Side chain choices in a minibinder against a Bartonella putative prophage protein

A tryptophan on a strand near the N-terminus is the landmark of this site on the target, a putative prophage protein from Bartonella. The structures and binding effects described here come from a prediction model, so they are plausible guesses and have not been measured.

Target sequence: MSNGMPWIRFHLYDWISGTDGMTLEQRGAYMTLLVRMYDKKAPIKTDFQTLARACNCSQKKFATIVEYLMRNDKLIEIDGGLWNTRVEEELNNFSEELDNFTSNNNEEKEVKYVN

Starting binder, 94 residues: SDNERLARRVLRRVKRLLRRIRRIFFRNRRLSRRQKRRVIRLARRAIRLIKRYLRRIGFDDEWFKSLAVGFQQVVELVETDAENDYINIFLLPD

Co-folded model of the target and the binder:
């Protein structure tokens, strides 16, 4: 069974407006990075060889695309890795909801033991 | 293992419920009150199947907990009748 996320929220208009004016390569790299951030649930370390290969482009072109994405506030750098504030926001919301789900079911479990 | 067989069976059932929910959303730009109740019922049924599985294995399956939270989000969206420009994309294995 996969240990990745079984679901994500995809914000349609954020994508449409946020990628308006991007080239196909810029959009492709941006989406590839976002998917990896959701999968890892943490900033992506700057292994540009691996990331450029994942985007099927040269390291030089990939570095140029990352510079563009950072300049346009689509990426930030944190702890030596590439990150995205919307991904962070969604993961934080998800973590809170997961904690609430777990707590509710633990309380039901404890009640059964008392009875 | 028996737990792996059980997990695959539960996932198959949950996938069928998700397809029914998706069909309602795909076919309708706005949901009627009846359609909203149907979506909520289907999502809660998925949650119940997942909780039954989790209780059987001691709530030690983070992936299935996350899946149940996803269906809870569907219920919340429908109940609040919020106008949102996002969709929930379920990333379920084949």
């Amino acid at each position: 069974m996969s240990n990745g996320m079984p679901w994500i929220r995809f914000h349609l208009y954020d994508w449409i407006s946020g990628t308006d004016g991007m080239t196909l390569e810029q959009r492709g790299a941006y989406m590839t990075l976002l998917v990896r951030m959701y999968d890892k649930k943490a900033p992506i370390k700057t292994d540009f060889q691996t990331l450029a290969r994942a985007c099927n482009c040269s390291q030089k072109k990939f570095a140029t695309i990352v510079e563009y994405l950072m300049r346009n506030d689509k990426l930030i750098e944190i702890d030596g890795g590439l990150w995205n504030t919307r991904v962070e926001e969604e993961l934080n919301n998800f973590s809170e909801e997961l904690d609430n789900f777990t707590s509710n079911n633990n309380e039901e479990k404890e009640v059964k033991y008392v009875n | 293992s028996d737990n792996e067989r059980l997990a695959r069976r539960v996932l198959r059932r949950v996938k069928r419920l998700l397809r029914r929910i998706r069909r309602i959303f795909f076919r309708n730009r706005r949901l009627s009150r009846r359609q909203k109740r149907r979506v909520i019922r289907l999502a809660r049924r998925a949650i119940r199947l997942i909780k039954r599985y989790l209780r059987r294995i001691g709530f030690d399956d983070e992936w299935f907990k996350s899946l149940a939270v996803g269906f809870q989000q569907v219920v919340e969206l429908v109940e609040t009748d919020a106008e949102n420009d996002y969709i929930n994309i379920f990333l379920l294995p084949d």

That tryptophan is target Trp7. The binder lays its only strand beside it, making backbone hydrogen bonds to target Pro6, Ile8, Phe10 and Leu12. The binder's third helix reaches from the target's N-terminal loop to the target helix carrying Phe94, Glu97, Leu98 and Phe101. Every mutation below is in the binder, and each step is built on and compared with the best design so far.

Step 1. p.Lys65Ala shortens a third-helix residue touching target Leu98 and Phe101, and p.Tyr86Val replaces a strand residue lying against target Arg9 and His11. Predicted binding is improved, and both are kept. Ala65 retains only Phe101, Val86 keeps both partners, and binder Phe59 now reaches Phe101. Alanine favors helices and valine favors strands, so either could help by steadying the local backbone.

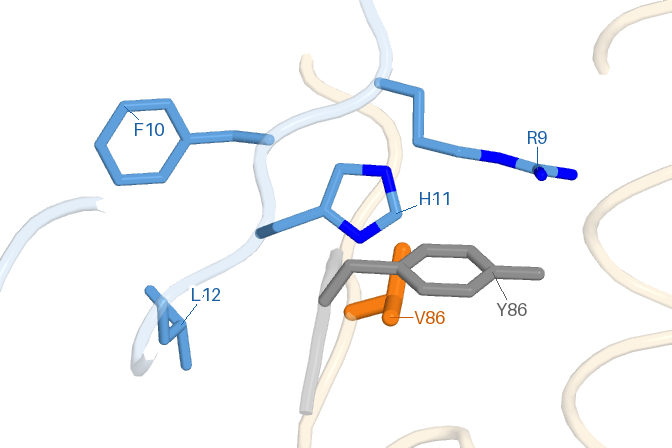
Close-up of p.Tyr86Val, with the old side chain gray, the new one orange, and target Arg9, Phe10, His11 and Leu12 blue. The close-ups each come from a single predicted structure, whose polar contacts are dashed; the text follows the consensus of the predictions, so the two can differ.

Step 2. Three mutations come together: p.Phe25Arg, p.Ser66Ala and p.Asp85Gly. First-helix Phe25 has no lasting target contact. Third-helix Ser66 sits against target Pro6 and Phe94 with a backbone hydrogen bond to Trp7, and loop residue Asp85 pairs with the backbone of target Leu12. The variant is expected to be a stronger binder, and all three carry forward. Ala66 and Gly85 preserve those interactions and Arg25 stays off the target, while binder Lys51 loses target Asn105 and binder Val69 loses target Phe94. The contacts do not explain the gain, although alanine may suit its nonpolar neighbors better than serine.

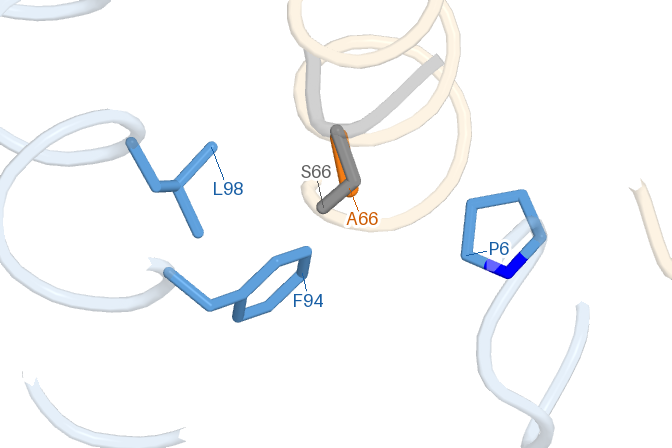
p.Ser66Ala beside target Pro6, Phe94 and Leu98.

Step 3. p.Trp63Asn replaces a third-helix residue that rests on target Pro6 and hydrogen-bonds to the Gly4 backbone. With it comes p.Leu91Tyr, where the loop after the strand pairs with the Pro6 backbone. Predicted binding is sharply reduced, and neither is kept. The binder can no longer be placed reliably. Losing the indole or crowding the strand's end could each be responsible.

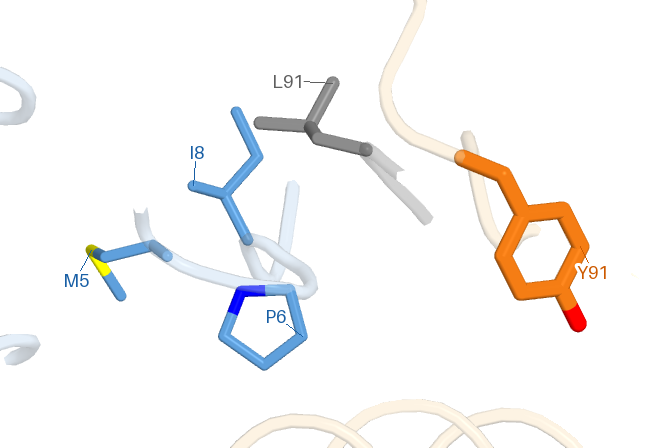
p.Leu91Tyr laid onto the earlier design's pose, with target Met5, Pro6 and Ile8.

Step 4. p.Lys51Gln in the second helix and p.Ala65Val in the third both alter residues touching target Phe101. The pair underperforms in silico and is dropped. Gln51 trades Phe101 for a hydrogen bond to target Asn105, and Val65 reaches target Leu98 as well as Phe101. The trade may be a poor one, or the branched valine may sit less comfortably in a helix.

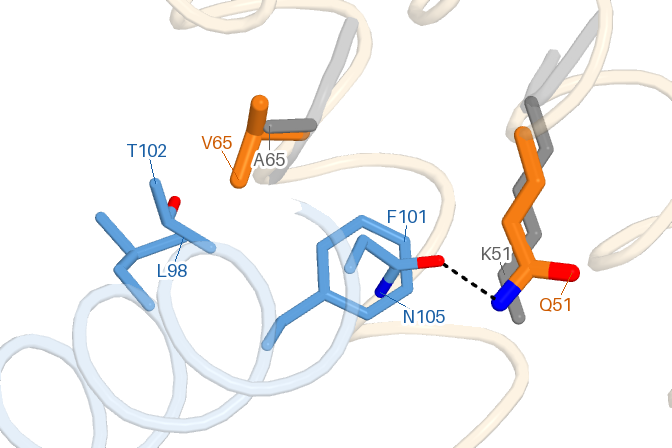
p.Lys51Gln and p.Ala65Val with target Leu98, Phe101, Thr102 and Asn105.

Step 5. p.Ile87Met, p.Asn88Asp and p.Leu92Arg change the strand and the following loop. Ile87 pairs with the backbone of target Phe10 and touches Leu12, Asn88 grazes target Trp7, Ile8 and Arg9, and Leu92 brushes target Pro6. A much weaker binder is expected, so all three are discarded. Met87 lacks the Phe10 bond and lies against Trp7 and Arg9, Asp88 remains marginal, and Arg92 has no consistent partner. Binder Val86 also loses target His11, which suggests that the strand has slipped out of register.

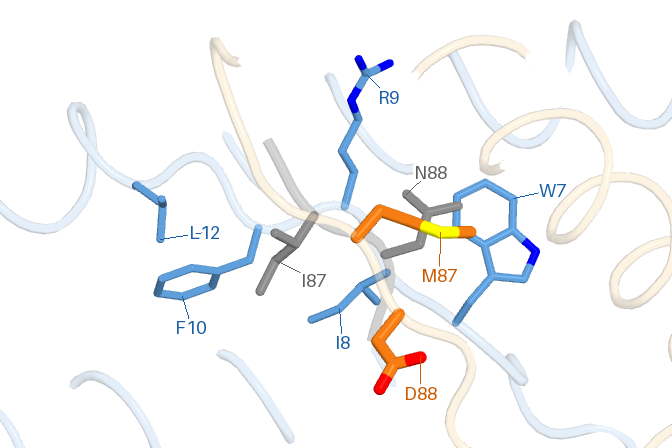
p.Ile87Met and p.Asn88Asp with target Trp7, Ile8, Arg9, Phe10 and Leu12.

Step 6. p.Gln73Ser shortens a third-helix residue that touches target Trp7 and hydrogen-bonds to Glu97. Predicted binding is essentially unchanged, and Gln73 stays. Serine still meets Trp7 and bonds to target Arg9 instead, so one polar interaction may compensate for the other.

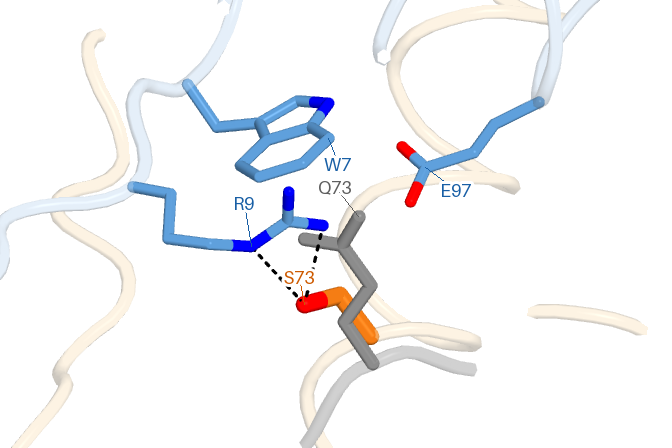
p.Gln73Ser among target Trp7, Arg9 and Glu97.

Step 7. p.Gly85Lys adds a side chain where the binder loop pairs with the backbone of target Leu12. The two versions perform about equally in silico, so glycine remains. Lysine keeps the bond and adds contact with target Tyr13, suggesting that the backbone does most of the work here.

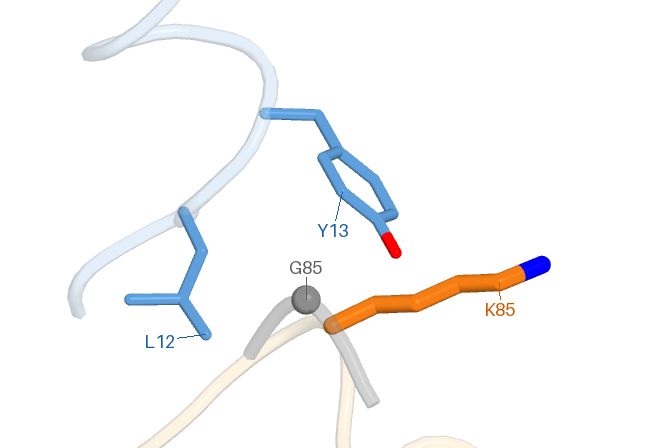
p.Gly85Lys next to target Leu12 and Tyr13.

Step 8. p.Leu67Phe enlarges a third-helix residue resting on target Pro6. p.Ile89Tyr enlarges a strand residue that pairs with target Ile8 and nestles against it and Phe10. This variant underperforms heavily in silico and is set aside. No dependable bound arrangement emerges. One or both rings may be too bulky for spaces that accept aliphatic side chains.

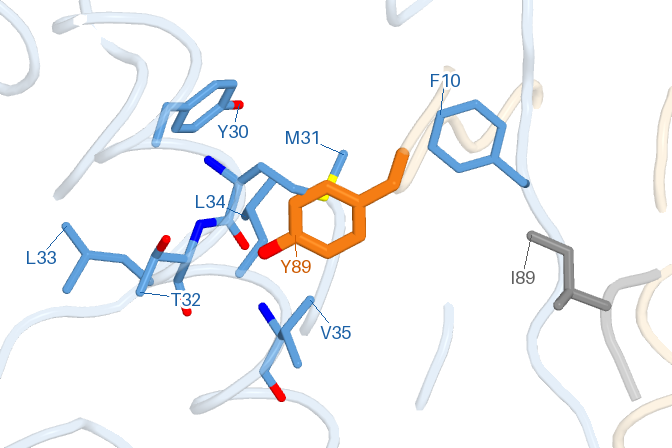
p.Ile89Tyr laid onto the earlier design's pose, with target Phe10 and Tyr30 through Val35.

Step 9. p.Asn88Phe puts a ring where the strand only skims target Trp7, Ile8 and Arg9. Predicted binding is about the same, and the mutation is not adopted. Phe88 lies against Trp7 and Arg9, and binder Val69 gains Trp7. However, binder Val86 loses Arg9 and binder Gln73 loses target Glu97, so gains and losses may cancel.

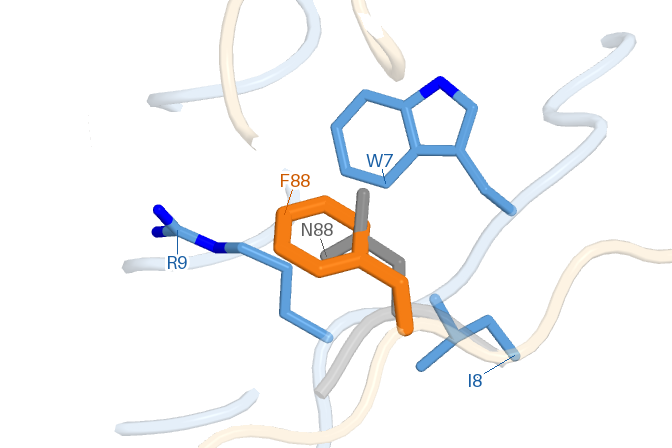
p.Asn88Phe with target Trp7, Ile8 and Arg9.

Step 10. p.Ala66Leu and p.Gly70Leu enlarge neighbors on one face of the third helix. Ala66 touches target Pro6 and Phe94 and makes a backbone hydrogen bond to Trp7, which Gly70 just reaches. Predicted binding is greatly reduced, and both are rejected. The model finds no trustworthy placement, perhaps because the added bulk holds the helix away from Trp7.

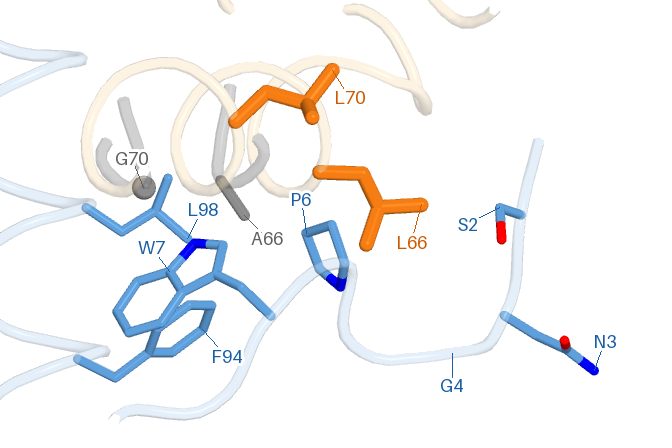
p.Ala66Leu and p.Gly70Leu laid onto the earlier design's pose, with target residues including Pro6, Trp7, Phe94 and Leu98.

Step 11. p.Ala66Trp and p.Gly70Val place an aromatic and a branched side chain at the same positions, facing target Pro6, Trp7 and Phe94. This too is expected to be a far weaker binder and is not kept. Its docking is again uncertain. Together with step 10, this suggests that at least one of these positions must stay small.

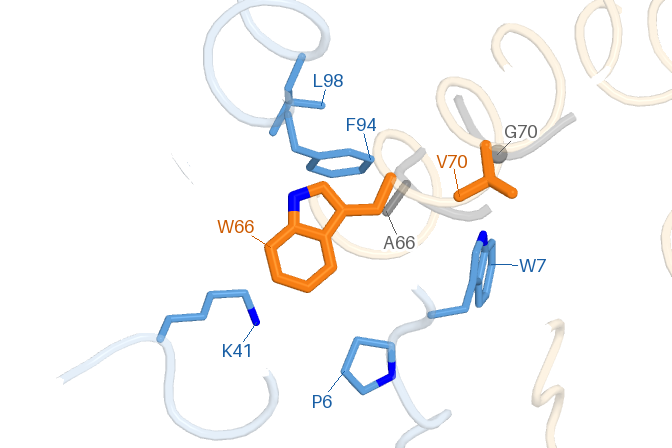
p.Ala66Trp and p.Gly70Val with target Pro6, Trp7, Lys41, Phe94 and Leu98.

Step 12. p.Ala68Tyr replaces a third-helix methyl group touching target Phe101. Predicted binding is reduced, so alanine stays. Tyrosine still meets Phe101, but binder Lys51 loses that ring and binder Val69 loses target Leu98. The larger side chain seems to disturb its neighbors' packing.

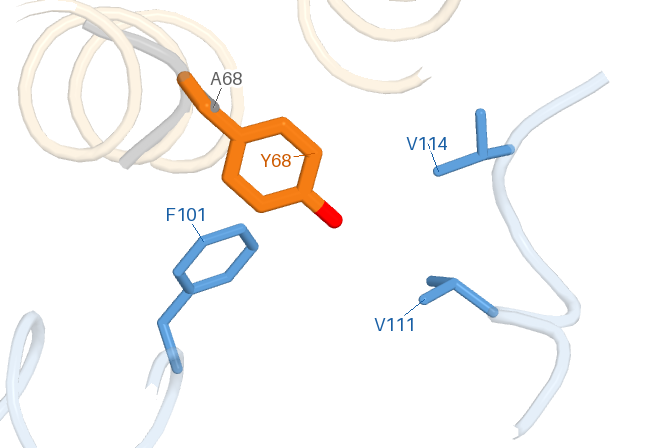
p.Ala68Tyr with target Phe101, Val111 and Val114.

Step 13. p.Trp63Ser removes the indole that meets target Gly4 and Pro6, and p.Phe90Val removes a strand ring lying on target Trp7. In silico the variant underperforms by a wide margin, and it is dropped. No convincing complex is modelled. Lost aromatic packing is a plausible cause, but as in step 3, Trp63 does not change alone.

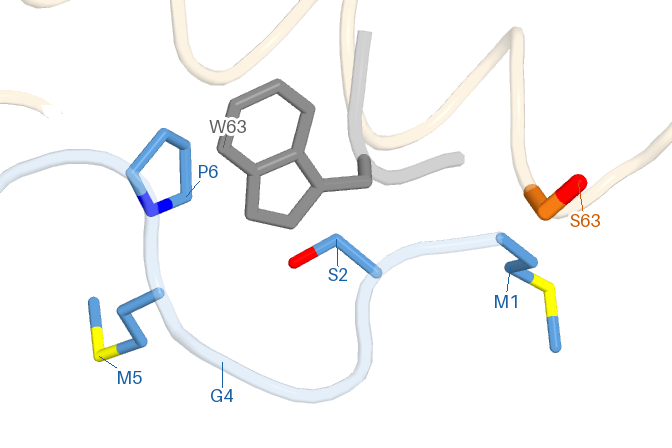
p.Trp63Ser laid onto the earlier design's pose, with target Met1, Ser2, Gly4, Met5 and Pro6.

Step 14. p.Gln72Met alters a third-helix contact with target Phe101, while p.Ile87Val trims the strand residue that pairs with target Phe10 and touches Leu12. Predicted binding falls steeply, and neither carries forward. The binder's position becomes unreliable, leaving no contacts to explain why such mild changes cost so much. Step 5 also replaces Ile87, which hints that its shape matters.

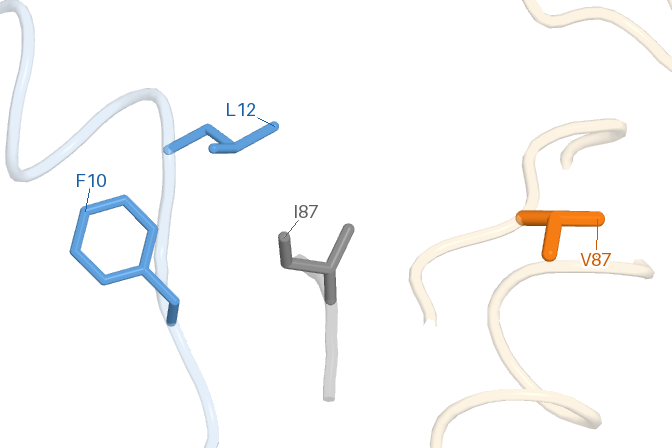
p.Ile87Val laid onto the earlier design's pose, with target Phe10 and Leu12.

Step 15. p.Asn88Val returns to the strand position in light contact with target Trp7, Ile8 and Arg9. It outperforms the best design so far in silico and is kept. Val88 and binder Val69 now rest on Trp7, and binder Glu62 reaches target Leu98, although binder Gln73 loses target Glu97. Unlike phenylalanine, valine leaves binder Val86 on Arg9, so it probably adds packing and strand preference without displacing that neighbor.

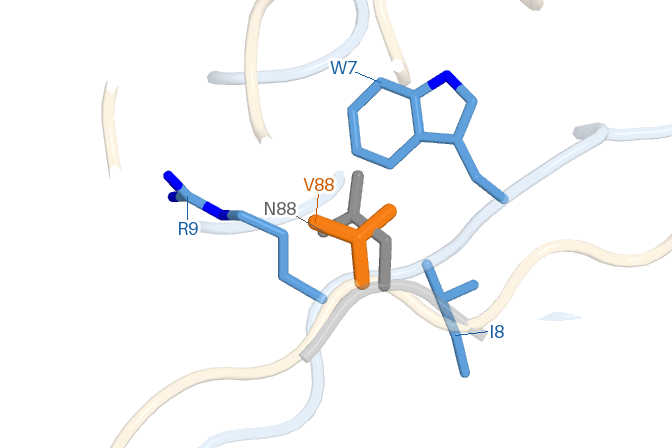
p.Asn88Val with target Trp7, Ile8 and Arg9.

Step 16. p.Gly58Tyr changes a loop residue in faint contact with target Lys109. Predicted binding is effectively unchanged, and glycine is retained. The tyrosine finds no stable partner. Binder Leu54 gains a backbone hydrogen bond to Lys109, possibly offset as binder Phe59 loses target Asn105 and binder Trp63 loses target Ser2.

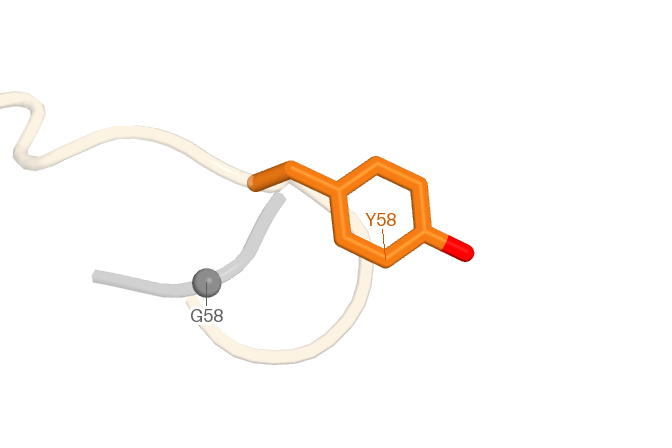
p.Gly58Tyr, with the old binder laid onto the new pose and no target residue near enough to draw.

The best design overall comes from step 15 and carries p.Phe25Arg, p.Lys65Ala, p.Ser66Ala, p.Asp85Gly, p.Tyr86Val and p.Asn88Val. It is expected to be a much stronger binder than the start, and its interface is modelled with confidence.

Final binder: SDNERLARRVLRRVKRLLRRIRRIRFRNRRLSRRQKRRVIRLARRAIRLIKRYLRRIGFDDEWFAALAVGFQQVVELVETDAENGVIVIFLLPD

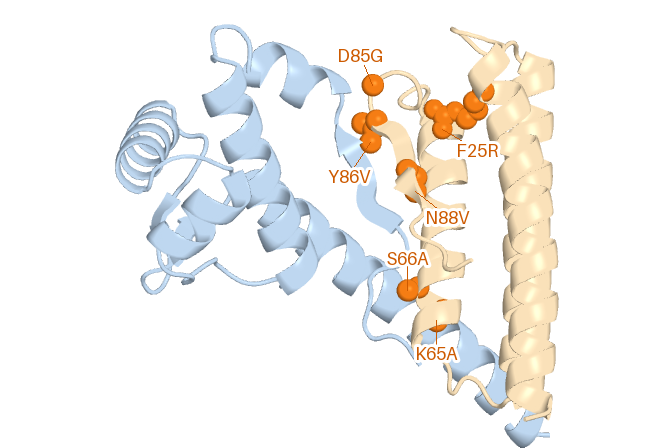
The whole final complex, with the target pale blue, the binder pale orange, and side chains that differ from the start as orange spheres.

The predictions favor a binder that pairs with the target's strand through the backbone of positions 85, 87, 89 and 91. Branched aliphatic side chains suit this stretch, with valine at 86 and 88 and isoleucine at 87 and 89, though only Val88 has its benefit isolated. The favored designs keep binder Trp63 and Leu67 on target Pro6, and binder Phe90 on target Trp7. Their third helix approaches closely, with alanine at 65, 66 and 68 and glycine at 70, while Val69 spans target Trp7 and Phe101. Binder positions 58, 73 and 85 tolerate the alternatives tried. The predictions argue against a large ring at 68 and, on the evidence of combined mutations, against bulk at 66 and 70, rings at 67 and 89, and replacing Trp63 or Ile87.